# Fitting a helical minibinder to a bacterial monooxygenase

The surface we are looking at belongs to a bacterial antibiotic biosynthesis monooxygenase. It runs from a helical stretch, through a loop, into a strand, mixing hydrophobic side chains with charged and polar ones. The design that covered it was an 86-residue minibinder.

Target sequence: MPDEKITVLAIAKAKPGIEDKVKAELMALIEPTRAETACISYDLHQDTENKRSFMFYENWQSKQALDEHIQTPHLQNLLAKADDLFDGPLDVTIWKKLS

Starting binder: QRRLERRLRRQRRRFRRELRGLRRRLRRGHDPRQVRRYEKLIKEGIKLYYLMAMSGLLQDPENRRAARRLYRMAKRAKRRIKKAKR

Predicted complex (target, then binder):
């Protein structure tokens, strides 16, 4: 059905030498994103071995909620900086929770 | 989703058309207005790549291959412009 909840795994790798800057930029997304009405959860993680690698574990009320999130000022501001922050392509996958 | 896939196809055509011969043009010197136009085109392509990735559209292998090709073309063009500026 069109409004099924979704889970998103988003993995981003910081450019070498700016891991702390990227961490701060991603941390700044947490409170504004959790304030979005359709955000169920939004959690940032850092790889325990590779400090350049970060992972968001996200749950949204629907795919439309994710699409709206991408259009918010806070995410658009990150998008405008993304090429200066990240090393290579992002890895974003969307999942249907089965349990 | 179909809108972003159509936008990806259009942007790739623009890249091929507009960036053909960029290396040769930069060797002959460069007009700042032309350089700004190229930089804008490159920024739009990179932004489209990140937008499609964040939207989950790159789970599809065809979208992923096409978007990554656009991304690599944009990054290559950006490097060439950076090297040409003195």
């Amino acid at each position: 059905m069109p409004d099924e909840k979704i889970t998103v795994l988003a993995i981003a790798k910081a450019k070498p030498g700016i891991e702390d800057k990227v961490k701060a930029e991603l941390m700044a997304l947490i409170e504004p994103t959790r304030a979005e009405t359709a955000c169920i959860s939004y959690d940032l993680h850092q790889d325990t071995e590779n400090k350049r690698s970060f992972m968001f574990y996200e749950n949204w009320q629907s795919k439309q909620a994710l699409d709206e999130h991408i259009q918010t000022p806070h995410l658009q501001n990150l998008l405008a900086k993304a090429d200066d922050l990240f090393d290579g392509p992002l890895d974003v996958t969307i999942w249907k929770k089965l349990s | 989703q179909r809108r972003l896939e159509r936008r990806l196809r259009r942007q790739r055509r623009r890249f091929r058309r507009e960036l053909r011969g960029l290396r040769r043009r930069l060797r002959r010197g460069h007009d700042p207005r032309q350089v700004r136009r190229y930089e804008k085109l490159i920024k739009e392509g990179i932004k489209l790549y990140y937008l499609m990735a964040m939207s989950g559209l790159l789970q599809d292998p065809e979208n992923r291959r096409a978007a990554r090709r656009l991304y690599r073309m944009a990054k290559r063009a950006k490097r060439r412009i950076k090297k040409a500026k003195r």

All structures here were computed, and each effect came from comparing modelled interfaces, with nothing measured. Every round made substitutions in the parent sequence, the best binder up to that point. Residues belong to the binder unless marked as the target's.

## Round 1: S55I, Q59F, K75R

With S55I, Q59F and K75R, predicted binding was sharply reduced. I55 reached target L66 and I70, and R75 kept the salt bridge to target D83. But F59, having no side-chain amide, lost the hydrogen bond to the backbone of target I94, and M54 left target I70.

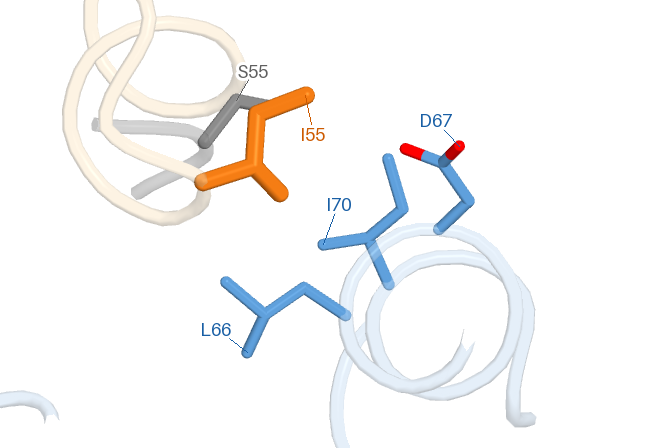
S55I near target L66, D67 and I70, with the old side chain gray, the new one orange and target residues blue. The close-ups each come from a single predicted structure, whose polar contacts are dashed; the text follows the consensus of the predictions, so the two can differ.

## Round 2: K47E, Y50I, Q59E

K47E, Y50I and Q59E were predicted to be severely damaging. Y50 had rested against target L79, A82 and L90, and the variant could not be placed reliably. Adding acids near a surface already rich in aspartates may have contributed.

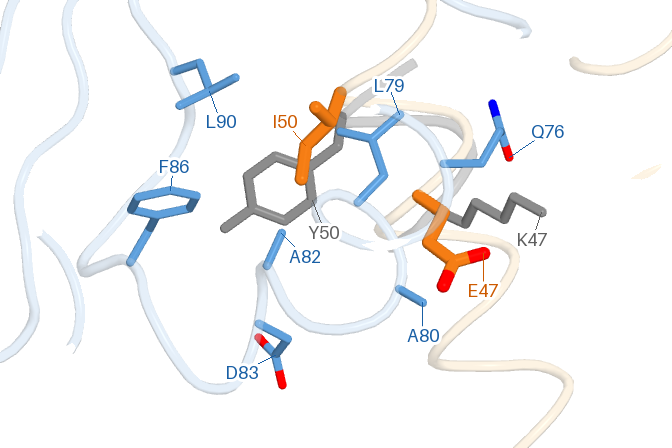
Y50I and K47E near target Q76, L79, A82 and L90.

## Round 3: Q1S, Y50S

Q1S and Y50S improved predicted binding and were carried forward. The backbone of S1 made a new hydrogen bond to target D67. In the second helix, S50 kept only target L79 of the tyrosine's partners, while K43 gained salt bridges to target D83 and D84, and K47 settled against target Q76. Perhaps removing the ring let the helix reseat, although neither substitution was tested alone.

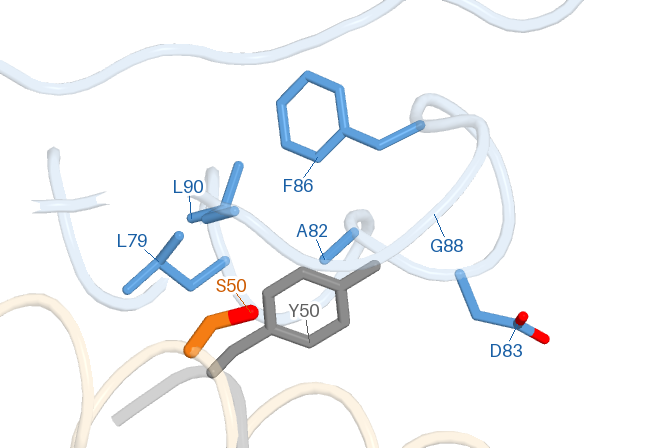
Y50S near target L79, A82 and L90.

## Round 4: L4Y, S55A

L4Y and S55A left predicted binding essentially unchanged, and the parent sequence stayed. Y4, in the first helix, added target Q71 to the leucine's contacts with target D67 and I70. A55 preserved the hydrogen bond to target K63, which came from the binder's backbone and needed no hydroxyl. E5 also paired with that lysine.

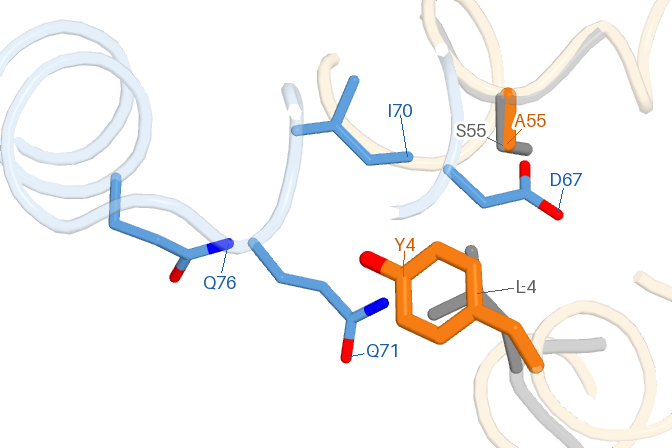
S55A and L4Y near target D67, I70 and Q71.

## Round 5: L51T, A53V, S55A

Computed binding went down with L51T, A53V and S55A. T51 traded leucine's hydrophobic contact with target L79 for contact with target I70 and a hydrogen bond to target Q76, and V53 added target L90. Meanwhile K47 lost its own bond to that glutamine, and K43 its bridge to target D83, which may have outweighed the gains.

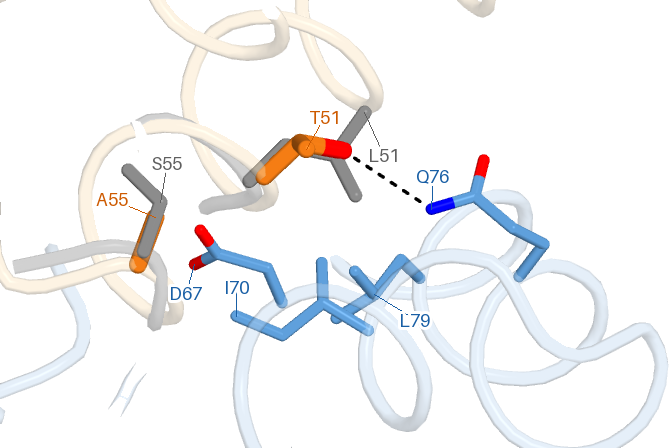
S55A and L51T near target I70, Q76 and L79.

## Round 6: L4Y, K47V, L51T

The L4Y, K47V, L51T variant was predicted to bind more weakly. Consider what K47 had offered: a long aliphatic stem along target L79 and A80, and an amine bonded to target Q76. Short, nonpolar valine only grazed the surface, as did T51. Y4 bonded to target Q71, but K43 lost its salt bridges.

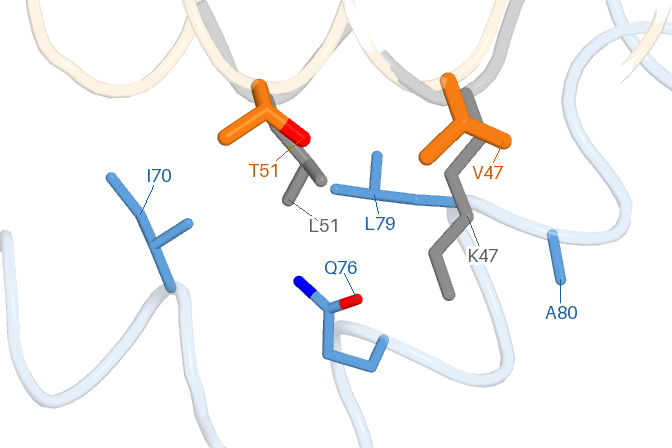
K47V and L51T near target Q76, L79 and A80.

## Round 7: L4H, R7K, S50T

L4H, R7K and S50T sent computed binding far down. H4 gave up leucine's packing against target D67 and I70, and the shorter K7 lost arginine's hydrogen bond to target Q71. T50 added target L90, apparently poor compensation for a loosened first helix.

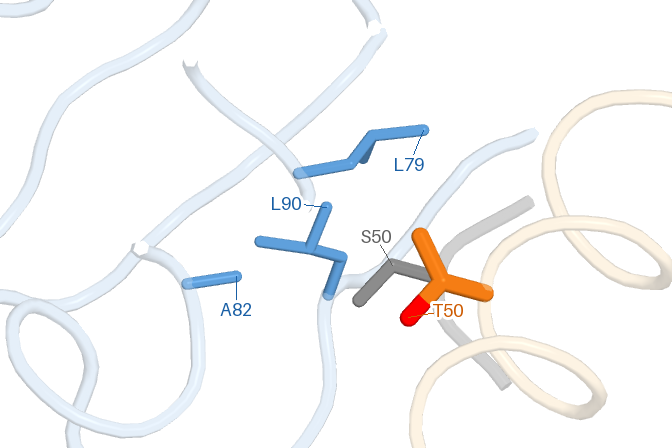
S50T near target L79, A82 and L90.

## Round 8: Y49I, Q59V, Y71E

Y49I, Q59V and Y71E greatly reduced predicted binding. Both tyrosines had lain against target P89, a natural partner for aromatic rings. I49 hardly reached it, and E71 kept that contact but lost the hydrogen bond to the backbone of target G88. V59 could not replace glutamine's bond to target I94.

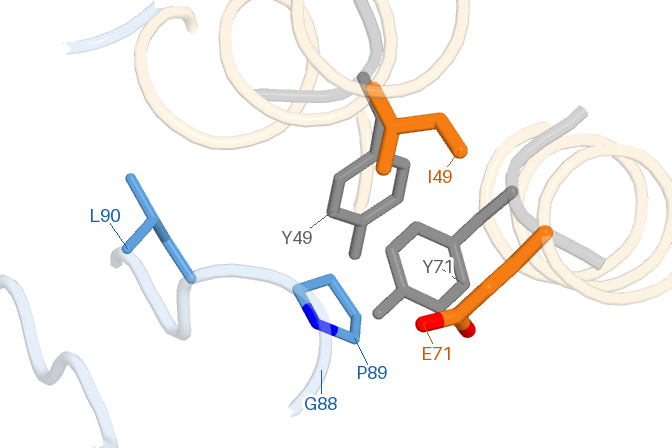
Y71E and Y49I near target G88, P89 and L90.

## Round 9: R12Y, S50F, S55A

R12Y, S50F and S55A were predicted to be damaging. Position 12 stayed clear of the target. F50 moved off target L79 and onto A82, D83 and L90, while K43 lost its salt bridges and K47 its packing against target Q76. This roughly reversed round 3, suggesting that a ring here competes with those contacts.

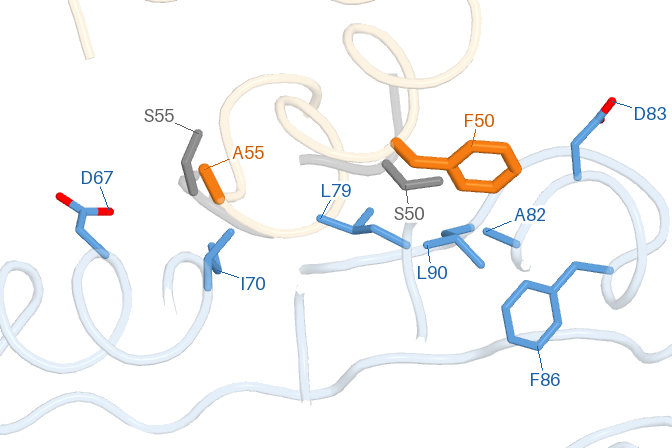
S50F and S55A near target I70, L79, A82, D83 and L90.

## Round 10: K43R, K47P

Computed binding fell steeply with K43R and K47P. The pose shifted, and R43, although still positive, made no lasting contact with target D83 or D84. P47 lost the bond to target Q76, and proline, lacking a backbone NH, probably disturbed the helix as well.

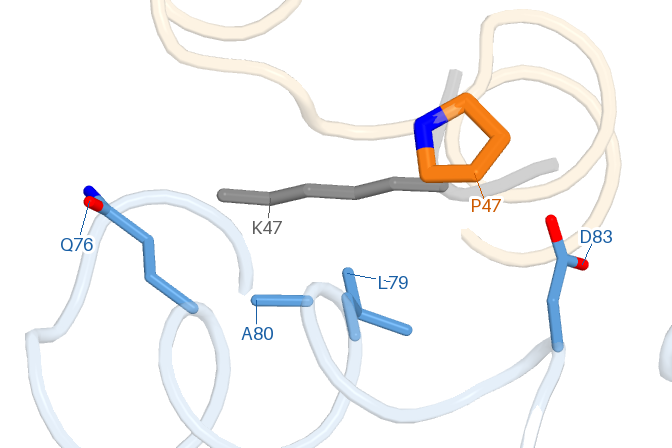
K47P near target Q76, L79, A80 and D83.

## Round 11: K47I, A53R

With K47I and A53R, predicted binding was strongly reduced. No dependable complex emerged, so we can reason only from the old contacts. Isoleucine had no amine for target Q76, and arginine put bulk and charge where alanine had met hydrophobic target V92.

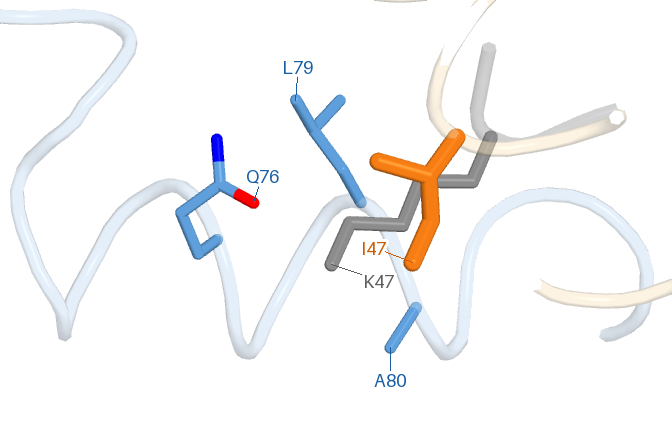
K47I near target Q76, L79 and A80.

## Round 12: S50P, S55E

S50P and S55E were predicted to be highly damaging. The serines had touched target L79 and K63 respectively, and the variant's position was uncertain. Proline may have bent the second helix, or glutamate may have been repelled by target D67.

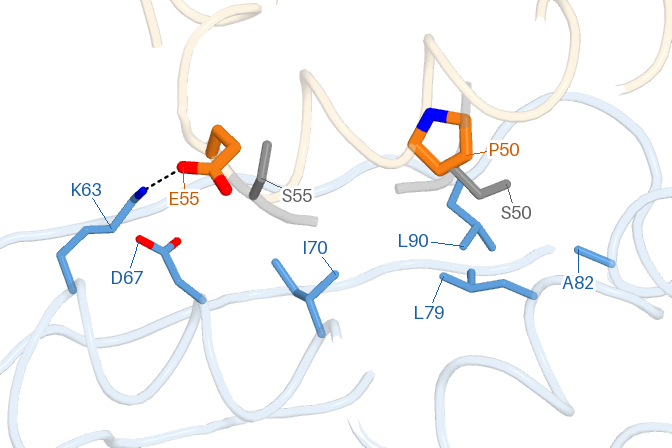
S55E and S50P near target K63, D67, I70 and L79.

## Round 13: K47R, A53R

The K47R, A53R variant was predicted to bind far more weakly. Again no trustworthy arrangement appeared, even though position 47 kept its charge and could still donate hydrogen bonds. Suspicion therefore fell on A53R, shared with round 11, without clearing K47R.

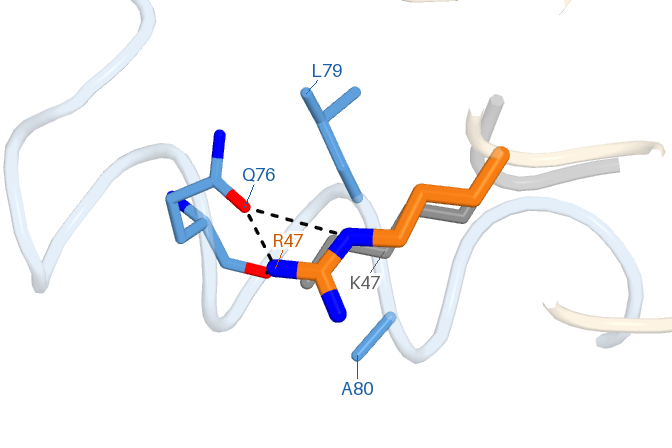
K47R near target Q76, L79 and A80.

## Round 14: K47M, Y71L

K47M and Y71L lowered computed binding. Methionine mimicked lysine's stem against target L79 and A80 but lost target Q76. L71, in the third helix, only brushed target P89 and had no hydroxyl for target G88. The K43 salt bridges also disappeared.

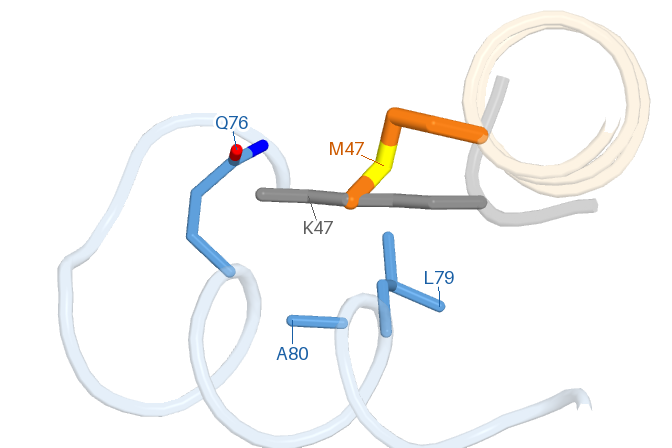
K47M near target Q76, L79 and A80.

## Round 15: I46V, A53R, M54F

Predicted binding was much reduced by I46V, A53R and M54F. I46 had contacted target A82 and D83, and both A53 and M54 had met target V92. No convincing complex was found; arginine and a rigid ring side by side may have crowded the target's strand.

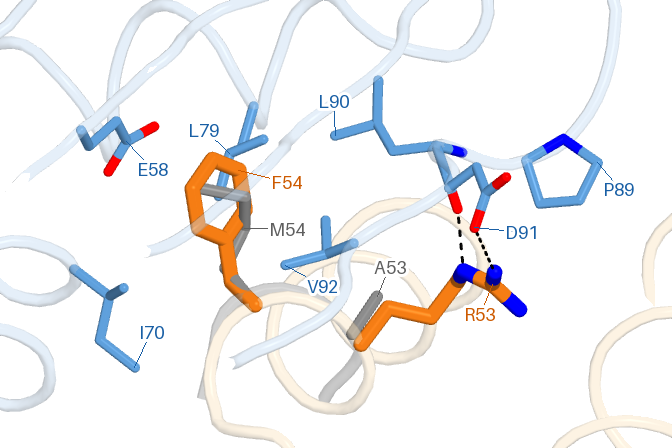
M54F and A53R near target I70, L79, L90 and V92.

## Round 16: R7Q, K47S, L51F

R7Q, K47S and L51F drove computed binding down sharply. F51 covered target Q76 and L79, and S47 bonded to the backbone of the latter. Yet lysine's broad contact was gone, Q7 lost target Q71, and K43 lost its bridge to target D83. Long basic side chains seemed hard to replace with shorter neutral ones.

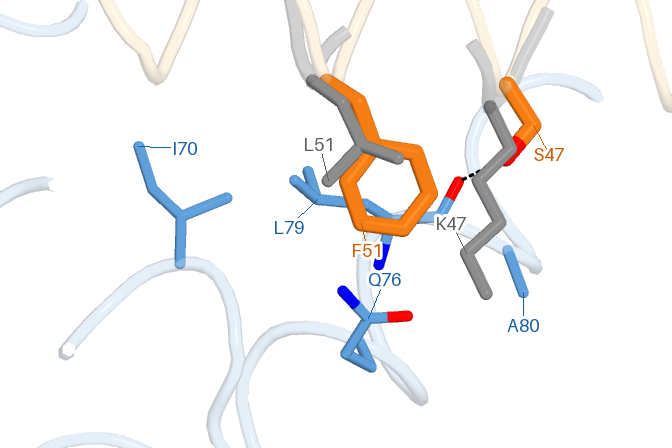
K47S and L51F near target Q76, L79 and A80.

## Round 17: S55A, E62R, I81V

S55A, E62R and I81V were predicted to be advantageous, and the variant became the parent sequence. A55 kept the backbone bond to target K63, while positions 62 and 81 made no stable target contact. E5 gained a salt bridge to target K63, L4 reached target Q71, and K43 nestled against target D83, although contacts with target V92 faded. Similar first-helix gains appeared in round 4 without benefit, so contacts do not fully explain this result.

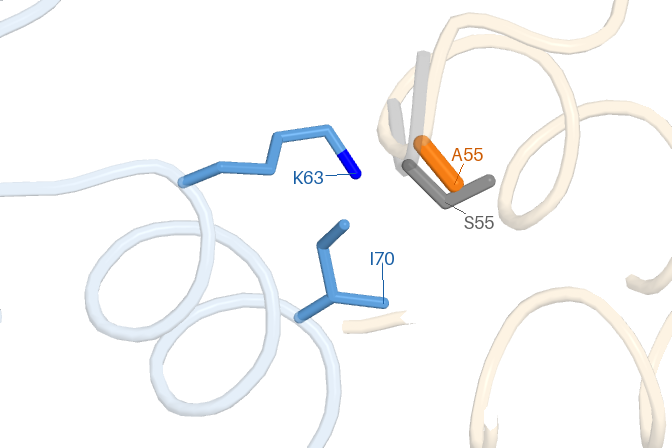
S55A near target K63 and I70.

## Round 18: I46Q, A53L, A55Q

With I46Q, A53L and A55Q, the binder was predicted to bind much more weakly. It had no reliable placement. Glutamine replaced a hydrophobic contact with target A82 and D83, and enlarging both alanines may have pushed the helix away from target K63, L90 and V92.

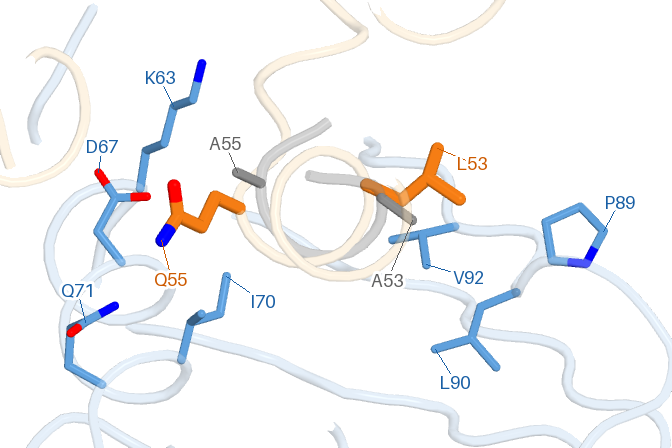
A55Q and A53L near target K63, I70, L90 and V92.

## What this target wants from a binder

The best design came from round 17 and carried Q1S, Y50S, S55A, E62R and I81V. Its modelled interface was confident, and its predicted binding was greatly improved over the start.

Final binder: SRRLERRLRRQRRRFRRELRGLRRRLRRGHDPRQVRRYEKLIKEGIKLYSLMAMAGLLQDPRNRRAARRLYRMAKRAKRRVKKAKR

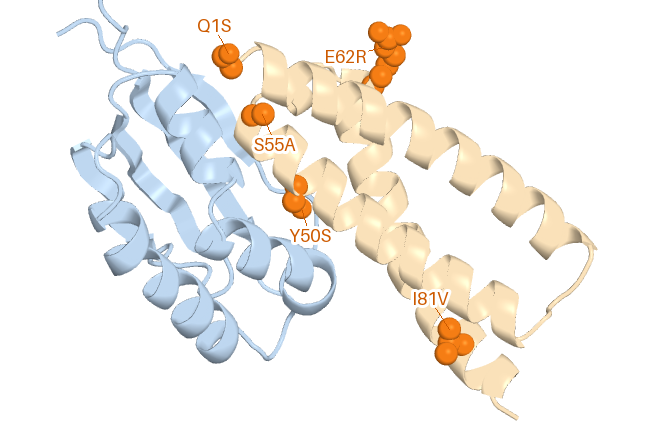
The final complex, with the target pale blue, the binder pale orange and side chains that differ from the start as orange spheres.

Since substitutions always came in groups, these preferences are inferences. Along the second helix, the predictions favored lysine at 43 for target D83 and D84, and lysine at 47, with its stem against target L79 and A80 and its amine at target Q76. They favored hydrophobic I46, L51 and M54 over the patch formed by target I70, L75, L79, A82 and L90, interspersed with small residues: serine at 50 and alanine at 53 and 55.

On either side, the models favored L4 against target I70, E5 paired with target K63, and R7 bonded to target Q71. Tyrosine at 71 suited target F86, G88 and P89, and K78 offered another salt bridge to target D83.

The predictions argued against prolines in the second helix, larger residues at 50, 53 or 55, and replacing K47 or Y71. Above all, they discouraged gaining a local hydrophobic contact at the cost of the surrounding hydrogen bonds and salt bridges.